# Antibody variants against a Citrobacter freundii tail fiber assembly protein

The target is a tail fiber assembly protein from the Citrobacter freundii complex.

Target sequence: IKPDDNGYPVASEPVIDYVATAEAERTSRMSVATLRINNLVEAQDDGDIADAELAELTTLREYRTKLRRLDVSNAPDVEWPAYPA

Starting antibody Fv, with each chain numbered sequentially: VH: EVQLVESGGGLVQPGGSLRLSCAASGFTLSIFDIHWVRQAPGKGLEWVARIWTLMGTINYADSVKGRFTISADTSKNTAYLQMNSLRAEDTAVYYCARPEPPTLYTSLSYWGQGTLVTVSS VL: DIQMTQSPSSLSASVGDRVTITCRASQDISYLLAWYQQKPGKAPKLLIYSAAFRQSGVPSRFSGSGSGTDFTLTISSLQPEDFATYYCQQGSYETSTFGQGTKVEIK

In silico complex, binder last:
Amino acid sequence: IKPDDNGYPVASEPVIDYVATAEAERTSRMSVATLRINNLVEAQDDGDIADAELAELTTLREYRTKLRRLDVSNAPDVEWPAYPA
Amino acid sequence: EVQLVESGGGLVQPGGSLRLSCAASGFTLSIFDIHWVRQAPGKGLEWVARIWTLMGTINYADSVKGRFTISADTSKNTAYLQMNSLRAEDTAVYYCARPEPPTLYTSLSYWGQGTLVTVSS
Amino acid sequence: DIQMTQSPSSLSASVGDRVTITCRASQDISYLLAWYQQKPGKAPKLLIYSAAFRQSGVPSRFSGSGSGTDFTLTISSLQPEDFATYYCQQGSYETSTFGQGTKVEIK
Repeated sequence: IKPDDNGYPVASEPVIDYVATAEAERTSRMSVATLRINNLVEAQDDGDIADAELAELTTLREYRTKLRRLDVSNAPDVEWPAYPA
Repeated sequence: EVQLVESGGGLVQPGGSLRLSCAASGFTLSIFDIHWVRQAPGKGLEWVARIWTLMGTINYADSVKGRFTISADTSKNTAYLQMNSLRAEDTAVYYCARPEPPTLYTSLSYWGQGTLVTVSS
Repeated sequence: DIQMTQSPSSLSASVGDRVTITCRASQDISYLLAWYQQKPGKAPKLLIYSAAFRQSGVPSRFSGSGSGTDFTLTISSLQPEDFATYYCQQGSYETSTFGQGTKVEIK
């Protein structure tokens, strides 16, 4: 329940916070993945990417897609995709 | 498998120096942040330092700033803690540790076995 | 640095008891709190991250709650292997701080 200009309480129930926390956790994991992906893309653009790094780029893009599409509505019971080895 | 192995602990006199190593295997050090956490005998855990090469950040606990230096050699997949001006209160088991997955926030899922540093005259 | 205060410092409990440990941060740390278990002679083991999320392989009897400054670890039915020392940890972007620990002993 959100408050309105009529002075009803602003505070909501703690249960809502778990889904919001899972969304923040997803954002954090996606941000780090994106940072590494961007570094690898820059190496690729410069013609300075090793075969292992090309493989890493592929698996990181898959990992980020899994994160984006993950259903977190059952937070805190969330099964996160594993970071690629 | 992910492993962290600390080494370099030992007995050192107050005012002395010691360098600890954290050899990493099963992952690339440059992607994951590495933390040092210590535990004095019979006491609780104390976070010491972090290095995260991917983000270009290094952070220290106030208790060690100016005396300890964390570093990494990515070619050897090894992090280091250089400890100078050692004091008796630095006596502890020193662990290195790493989060899983890499996130902007710290939760340490992998830990080494620890290496004992004793600072005594 | 952010101070983390655990309560109680120690407790005695029996197998099957519900155990509650609290942790208070000296400032708002949002959800950025982890819980660890440590047995003598062993490295700590991560139980809960981001206040409420159970690490893979951790039994469902362990749960975490809270946000902001007040956090709770609950063990719903204590088992023999749960007698250990528990630590909370704030893990903000720049620095980290552990609570002083809570020893859970057999009654």

All structures and effects on binding are estimates from a structure prediction model, and none has been measured.

## Variant 1: heavy Thr28 to Ser, Pro101 to Asp, Ser107 to Ala; light Glu94 to Ser

Heavy Pro101 rests against target Arg29 and Tyr83, while the other residues make no lasting contact. Predicted affinity increases, and this becomes the running best. Asp101 forms a salt bridge with Arg29. As the only mutation touching the target, it is the likeliest cause, though it is not tested alone.

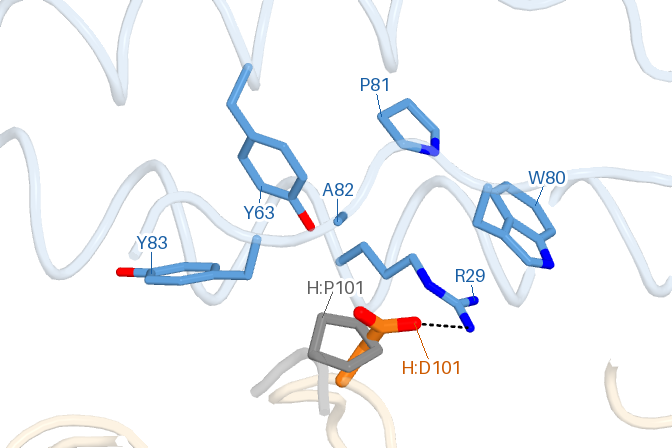
Heavy Pro101 to Asp near target Arg29, Tyr63 and Tyr83, with the old side chain gray, the new one orange and target residues blue. Dashes in these pictures mark polar contacts in a single prediction; the description keeps to bonds found in a majority of the models.

## Variant 2: heavy Thr103 to Arg; light Tyr31 to Asp, Ser50 to Gln

Heavy Thr103 touches target Arg29, light Tyr31 lies against target Thr21, and light Ser50 hydrogen-bonds to target Glu25. Predicted binding is much weaker, so the mutations are dropped. No reliable binding arrangement emerges. Repulsion between Arg103 and Arg29 is one possible cause.

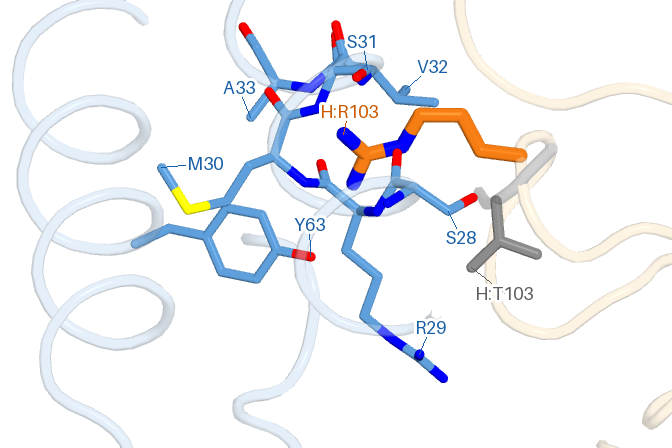
Heavy Thr103 to Arg, overlaid on the earlier pose, near target Arg29, Val32 and Tyr63.

## Variant 3: heavy Met55 to Leu, Tyr105 to Ile; light Ser50 to Thr

Heavy Met55 contacts target Leu35, heavy Tyr105 contacts target Ser28, and light Ser50 bonds to target Glu25. The set is predicted to be beneficial and is carried forward. The antibody shifts: Leu55 reaches both Leu35 and target Arg36, Ile105 only grazes the target, and Thr50 keeps the Glu25 bond. Heavy Leu54 and Asp101 also gain hydrogen bonds, so the benefit may come from the overall repositioning.

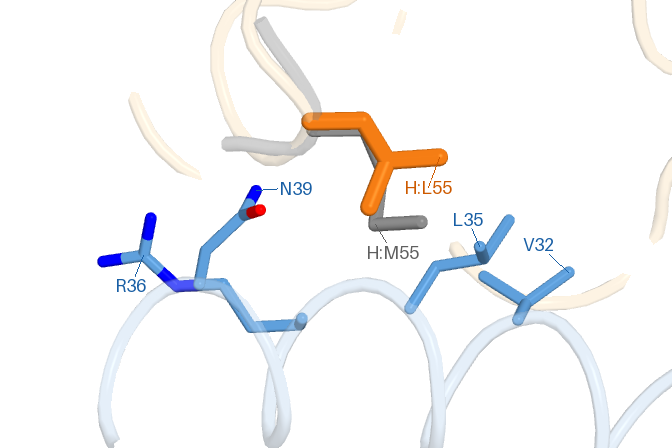
Heavy Met55 to Leu near target Val32, Leu35 and Arg36, with the old binder overlaid on the new pose.

## Variant 4: heavy Ile31 to Val, Phe32 to Tyr, Leu104 to Gln

Heavy Ile31 touches target Tyr83 and Ala85, Phe32 has no steady partner, and Leu104 brushes target Glu25 and Arg29. Predicted binding is stronger, giving a new running best. Val31 keeps Tyr83, Tyr32 stays unengaged, and Gln104 settles against Arg29. Heavy Asp101 now bonds to target Tyr63 instead of the Tyr83 backbone. Glutamine may suit these charged surroundings better than leucine.

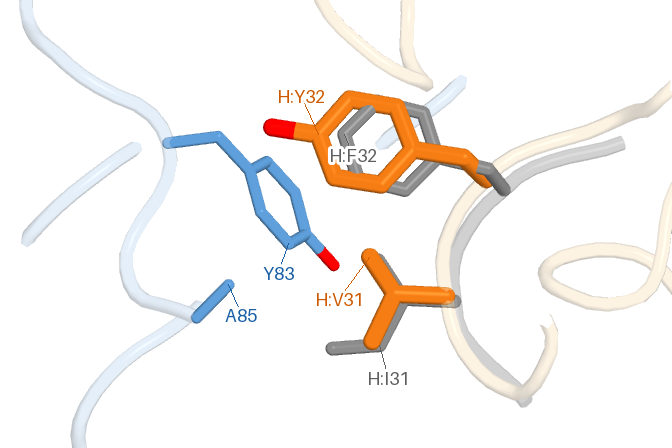
Heavy Ile31 to Val and Phe32 to Tyr beside target Tyr83 and Ala85.

## Variant 5: light Thr50 to His, Ala52 to Glu, Phe53 to Thr

Light Thr50 bonds to target Glu25, Ala52 touches target Tyr18, and Phe53 covers target Tyr18, Thr21, Ala22, Pro76 and Trp80. Predicted affinity decreases sharply, and the running best stands. The antibody binds in a different pose, with His50 still bonded to Glu25 but Glu52 and Thr53 out of contact. Polar replacements probably fit this largely nonpolar patch poorly.

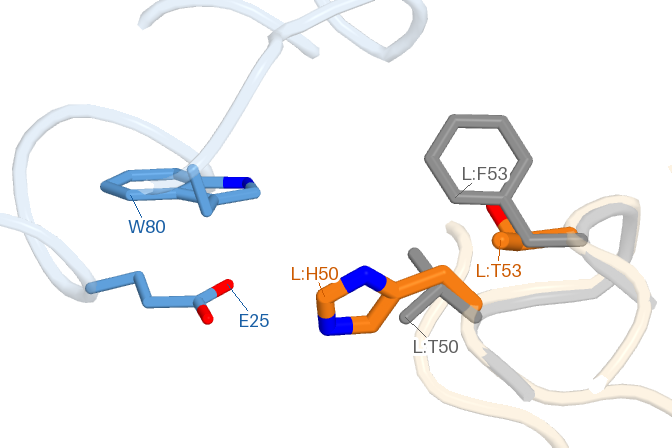
Light Phe53 to Thr and Thr50 to His near target Glu25 and Trp80, with the old binder overlaid on the new pose.

## Variant 6: heavy Asp101 to Ser, Pro102 to Tyr, Thr103 to Lys; light Phe53 to Glu

Heavy Asp101 pairs with target Arg29, Pro102 leans on target Tyr83, and Thr103 nestles among those residues and target Val32, bonding to target Tyr63. Light Phe53 covers its nonpolar patch. The combination is predicted to be strongly deleterious and is discarded. The model cannot place the antibody reliably, plausibly because both chains lose their anchoring side chains together.

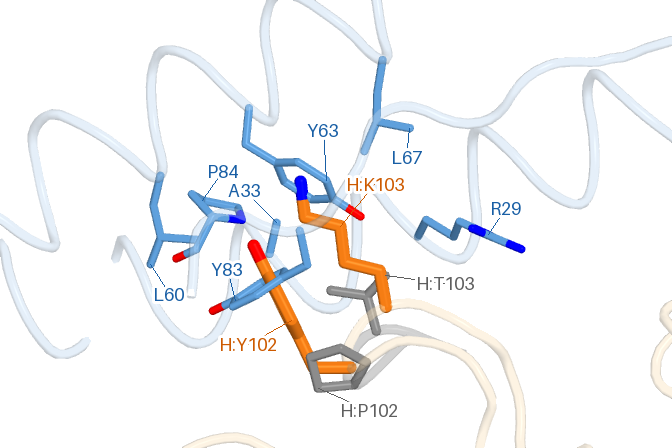
Heavy Thr103 to Lys and Pro102 to Tyr, overlaid on the earlier pose, near target Arg29, Tyr63 and Tyr83.

## Variant 7: heavy Asp101 to Leu, Pro102 to Ala, Thr103 to Asp; light Leu32 to His

The same heavy CDR-H3 residues engage target Arg29, Tyr63 and Tyr83, while light Leu32 skims target Ser28. Predicted binding is far weaker, and nothing is kept. Again the placement is uncertain. Leucine cannot form the salt bridge, and losing proline may loosen the loop.

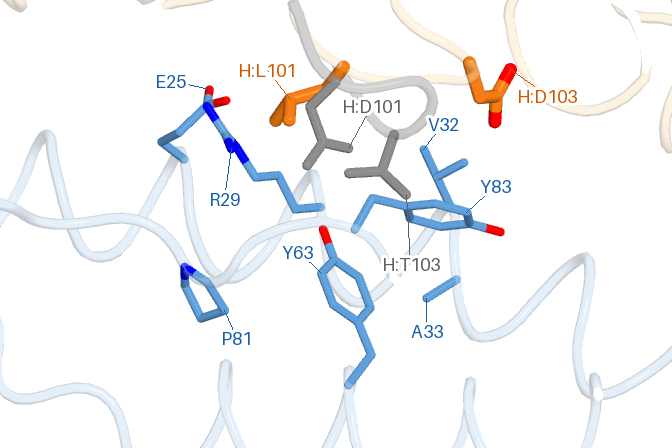
Heavy Thr103 to Asp and Asp101 to Leu, overlaid on the earlier pose, near target Arg29, Tyr63 and Tyr83.

## Variant 8: light Thr50 to Ser

Light Thr50 lies against target Glu25 and hydrogen-bonds to it. The mutation is predicted to be neutral, and threonine stays. Ser50 loses the packing but keeps the bond, suggesting that threonine's methyl group adds little here.

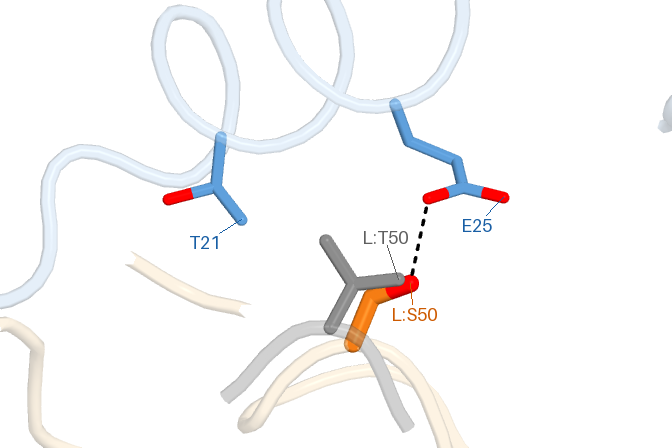
Light Thr50 to Ser beside target Thr21 and Glu25.

## Variant 9: heavy Asp101 to Gly, Thr103 to Asp, Gln104 to Ile; light Tyr49 to His

Heavy Asp101, Thr103 and Gln104 surround target Arg29, and light Tyr49, a framework residue, hydrogen-bonds to target Trp80. Predicted affinity decreases greatly, leaving the running best unchanged. Gly101 and His49 lose contact. Asp103 retains the bond to target Tyr63, and Ile104 still touches Arg29, but neither replaces the salt bridge. The acid's exact position seems to matter, although losing the Trp80 bond may also contribute.

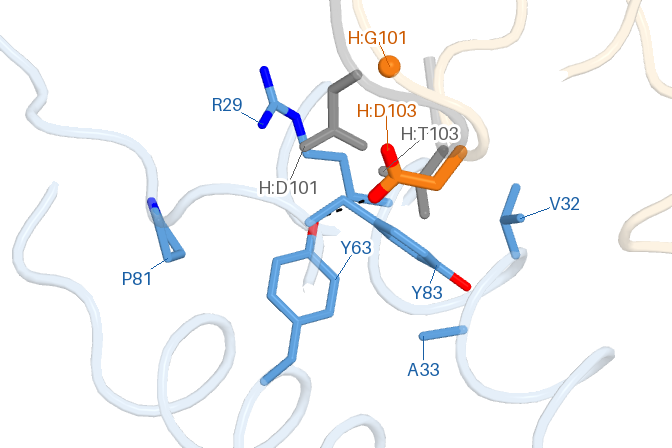
Heavy Thr103 to Asp and Asp101 to Gly near target Arg29, Tyr63 and Tyr83.

## Variant 10: heavy Val31 to Ile, Thr103 to Ser; light Tyr93 to Glu

Heavy Val31 touches target Tyr83, heavy Thr103 bonds to target Tyr63, and light Tyr93 covers target Val32 and Leu35. Predicted binding is much weaker, and the variant is set aside. The pose shifts and Ile31 gains target Arg36, but Ser103 loses Tyr63 and Tyr83, and Glu93 disengages. Serine may underfill the site, while glutamate is probably a poor partner for the exposed hydrophobic side chains.

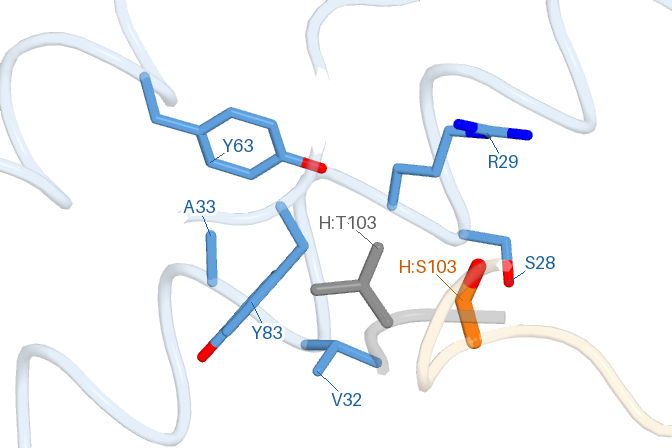
Heavy Thr103 to Ser near target Arg29, Val32, Tyr63 and Tyr83.

## Variant 11: light Phe53 to Leu

Light Phe53 spans target Tyr18, Thr21, Ala22, Pro76 and Trp80. Predicted affinity increases, and leucine joins the running best. Leu53 gives up Tyr18 and Trp80, keeps the others and adds target Glu25. Its neighbor, light Arg54, gains a backbone hydrogen bond with Pro76 and a salt bridge with target Asp77, and light Tyr49 now meets Glu25. This mutation alone accounts for the gain, perhaps because a smaller hydrophobic side chain lets the loop sit closer.

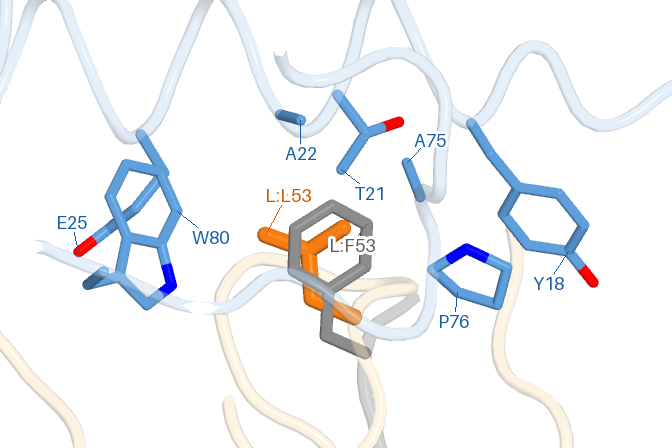
Light Phe53 to Leu among target Tyr18, Thr21, Ala22, Glu25, Pro76 and Trp80.

## Variant 12: heavy Asp101 to Glu; light Leu32 to Ile, Thr50 to His, Tyr93 to Leu

Heavy Asp101 links target Arg29 and Tyr63. Light Leu32 grazes target Ser28, Thr50 bonds to target Glu25, and Tyr93 covers target Val32 and Leu35. Together the mutations are predicted to be highly deleterious and are not retained. His50 adds contacts, but Ile32 makes none and Leu93 hardly reaches its partners. Glu101 bonds only to the backbone of target Tyr83, so the right charge on a longer side chain appears insufficient.

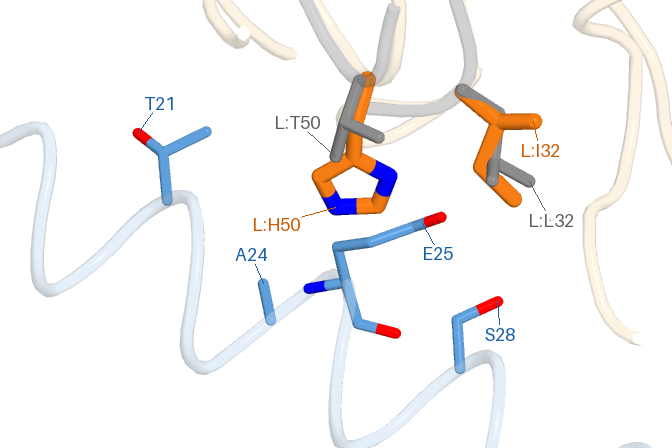
Light Thr50 to His and Leu32 to Ile near target Thr21, Ala24, Glu25 and Ser28.

## Variant 13: heavy Leu54 to Glu; light Tyr31 to Phe, Tyr49 to Val, Ala52 to Val

Heavy Leu54 rests on target Arg36. Light Tyr31 touches target Thr21 and Ala24, Tyr49 engages target Glu25 and Trp80, and Ala52 meets target Tyr18 and Thr21. Predicted affinity decreases steeply, so the running best holds. Phe31 and Val52 broaden their contacts, but Val49 loses its partners and Glu54 forms no salt bridge with Arg36. The losses apparently outweigh the added packing.

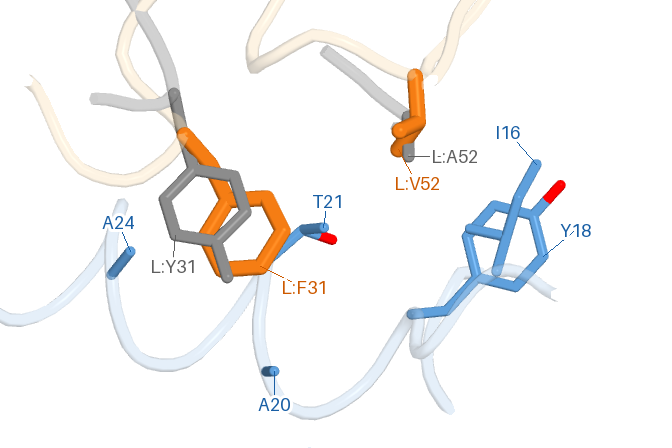
Light Ala52 to Val and Tyr31 to Phe near target Ile16, Tyr18, Ala20, Thr21 and Ala24.

## Variant 14: heavy Thr103 to Ile; light Leu32 to Ile, Tyr49 to Lys

Heavy Thr103 fits among target Arg29, Val32, Ala33, Tyr63 and Tyr83. Light Leu32 skims target Ser28, and Tyr49 bonds to target Trp80. Predicted binding is far weaker, and the mutations are dropped. In a shifted pose, Ile103 touches only Arg29 and Ile32 nothing. Lys49 pairs with target Glu25 but sits near Arg29, whose like charge may offset that benefit. Isoleucine at 103 also cannot hydrogen-bond to Tyr63.

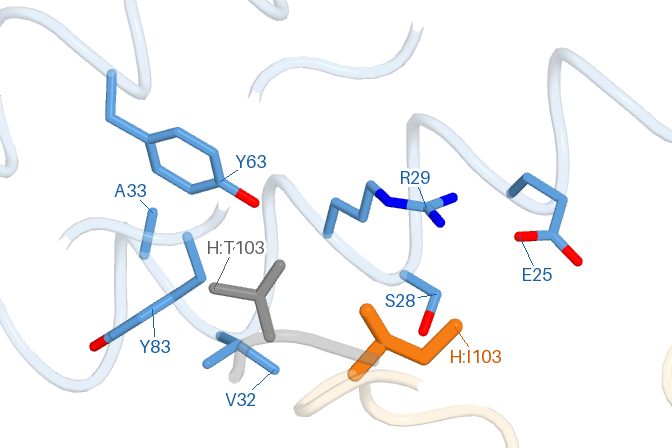
Heavy Thr103 to Ile near target Arg29, Val32, Ala33, Tyr63 and Tyr83.

## Variant 15: heavy Val31 to Asn, Thr103 to Asp; light Tyr49 to Asn

Heavy Val31 and Thr103 both contact target Tyr83, and light Tyr49 reaches target Glu25 and Trp80. The set is predicted to be strongly deleterious and is discarded. Asn31 leaves Tyr83 and Asn49 leaves Trp80. Asp103 keeps the bond to target Tyr63, but heavy Asp101 loses its own, possibly because the neighboring acids compete.

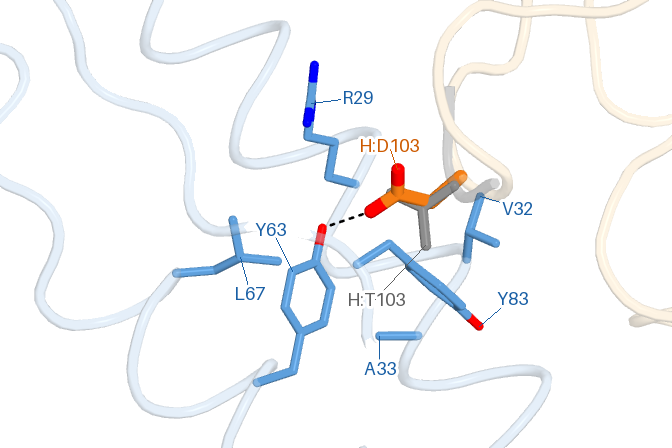
Heavy Thr103 to Asp near target Arg29, Val32, Tyr63 and Tyr83.

## Variant 16: heavy Val31 to Ile, Gln104 to Leu; light Leu53 to Tyr

Heavy Val31 touches target Tyr83, heavy Gln104 lies along target Arg29, and light Leu53 meets target Thr21, Ala22, Glu25 and Pro76. Predicted affinity decreases markedly, and the running best remains. Ile31 keeps Tyr83 and Tyr53 bonds to the backbone of target Tyr18, but Leu104 only brushes Arg29 and heavy Asp101 loses target Tyr63 and Tyr83. This echoes variant 4 in reverse, though the ring at 53 may share responsibility.

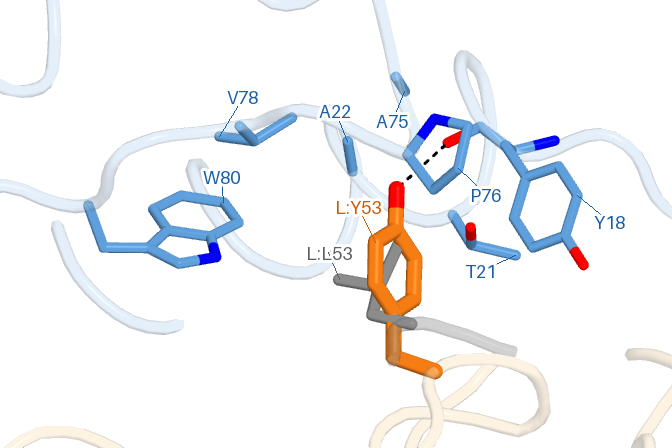
Light Leu53 to Tyr near target Tyr18, Thr21, Ala22 and Pro76.

## The final design and what the target wants

The overall best is variant 11, which accumulates the mutations of variants 1, 3, 4 and 11. Its interface is modelled with confidence, and its predicted binding is much stronger than the starting antibody's.

Final sequence: VH: EVQLVESGGGLVQPGGSLRLSCAASGFSLSVYDIHWVRQAPGKGLEWVARIWTLLGTINYADSVKGRFTISADTSKNTAYLQMNSLRAEDTAVYYCARPEDPTQITALSYWGQGTLVTVSS VL: DIQMTQSPSSLSASVGDRVTITCRASQDISYLLAWYQQKPGKAPKLLIYTAALRQSGVPSRFSGSGSGTDFTLTISSLQPEDFATYYCQQGSYSTSTFGQGTKVEIK

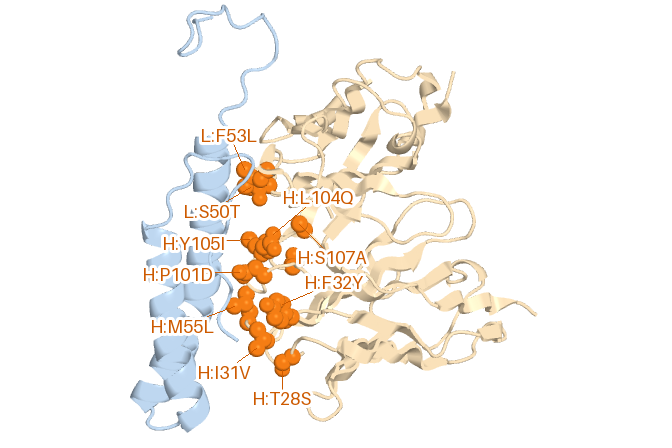
The final complex, with the target pale blue, the binder pale orange and side chains that differ from the start as orange spheres.

The predictions favor a precise fit around target Arg29, Tyr63 and Tyr83: a short acid at heavy 101, proline at 102, threonine at 103 for both packing and a hydrogen bond, and glutamine at 104. Target Val32 and Leu35 suit nonpolar cover from heavy Trp52, heavy Leu55 and light Tyr93.

Along the light chain, they favor tyrosine at 49 to reach target Trp80, a small hydroxyl side chain at 50 for target Glu25, and leucine at 53, with Arg54 free to pair with target Asp77.

The predictions argue against moving or lengthening the acid at heavy 101, placing positive charge near target Arg29, replacing light Tyr49, or putting polar residues on the hydrophobic patches. These cautions come from combined mutations, so each residue's share remains uncertain.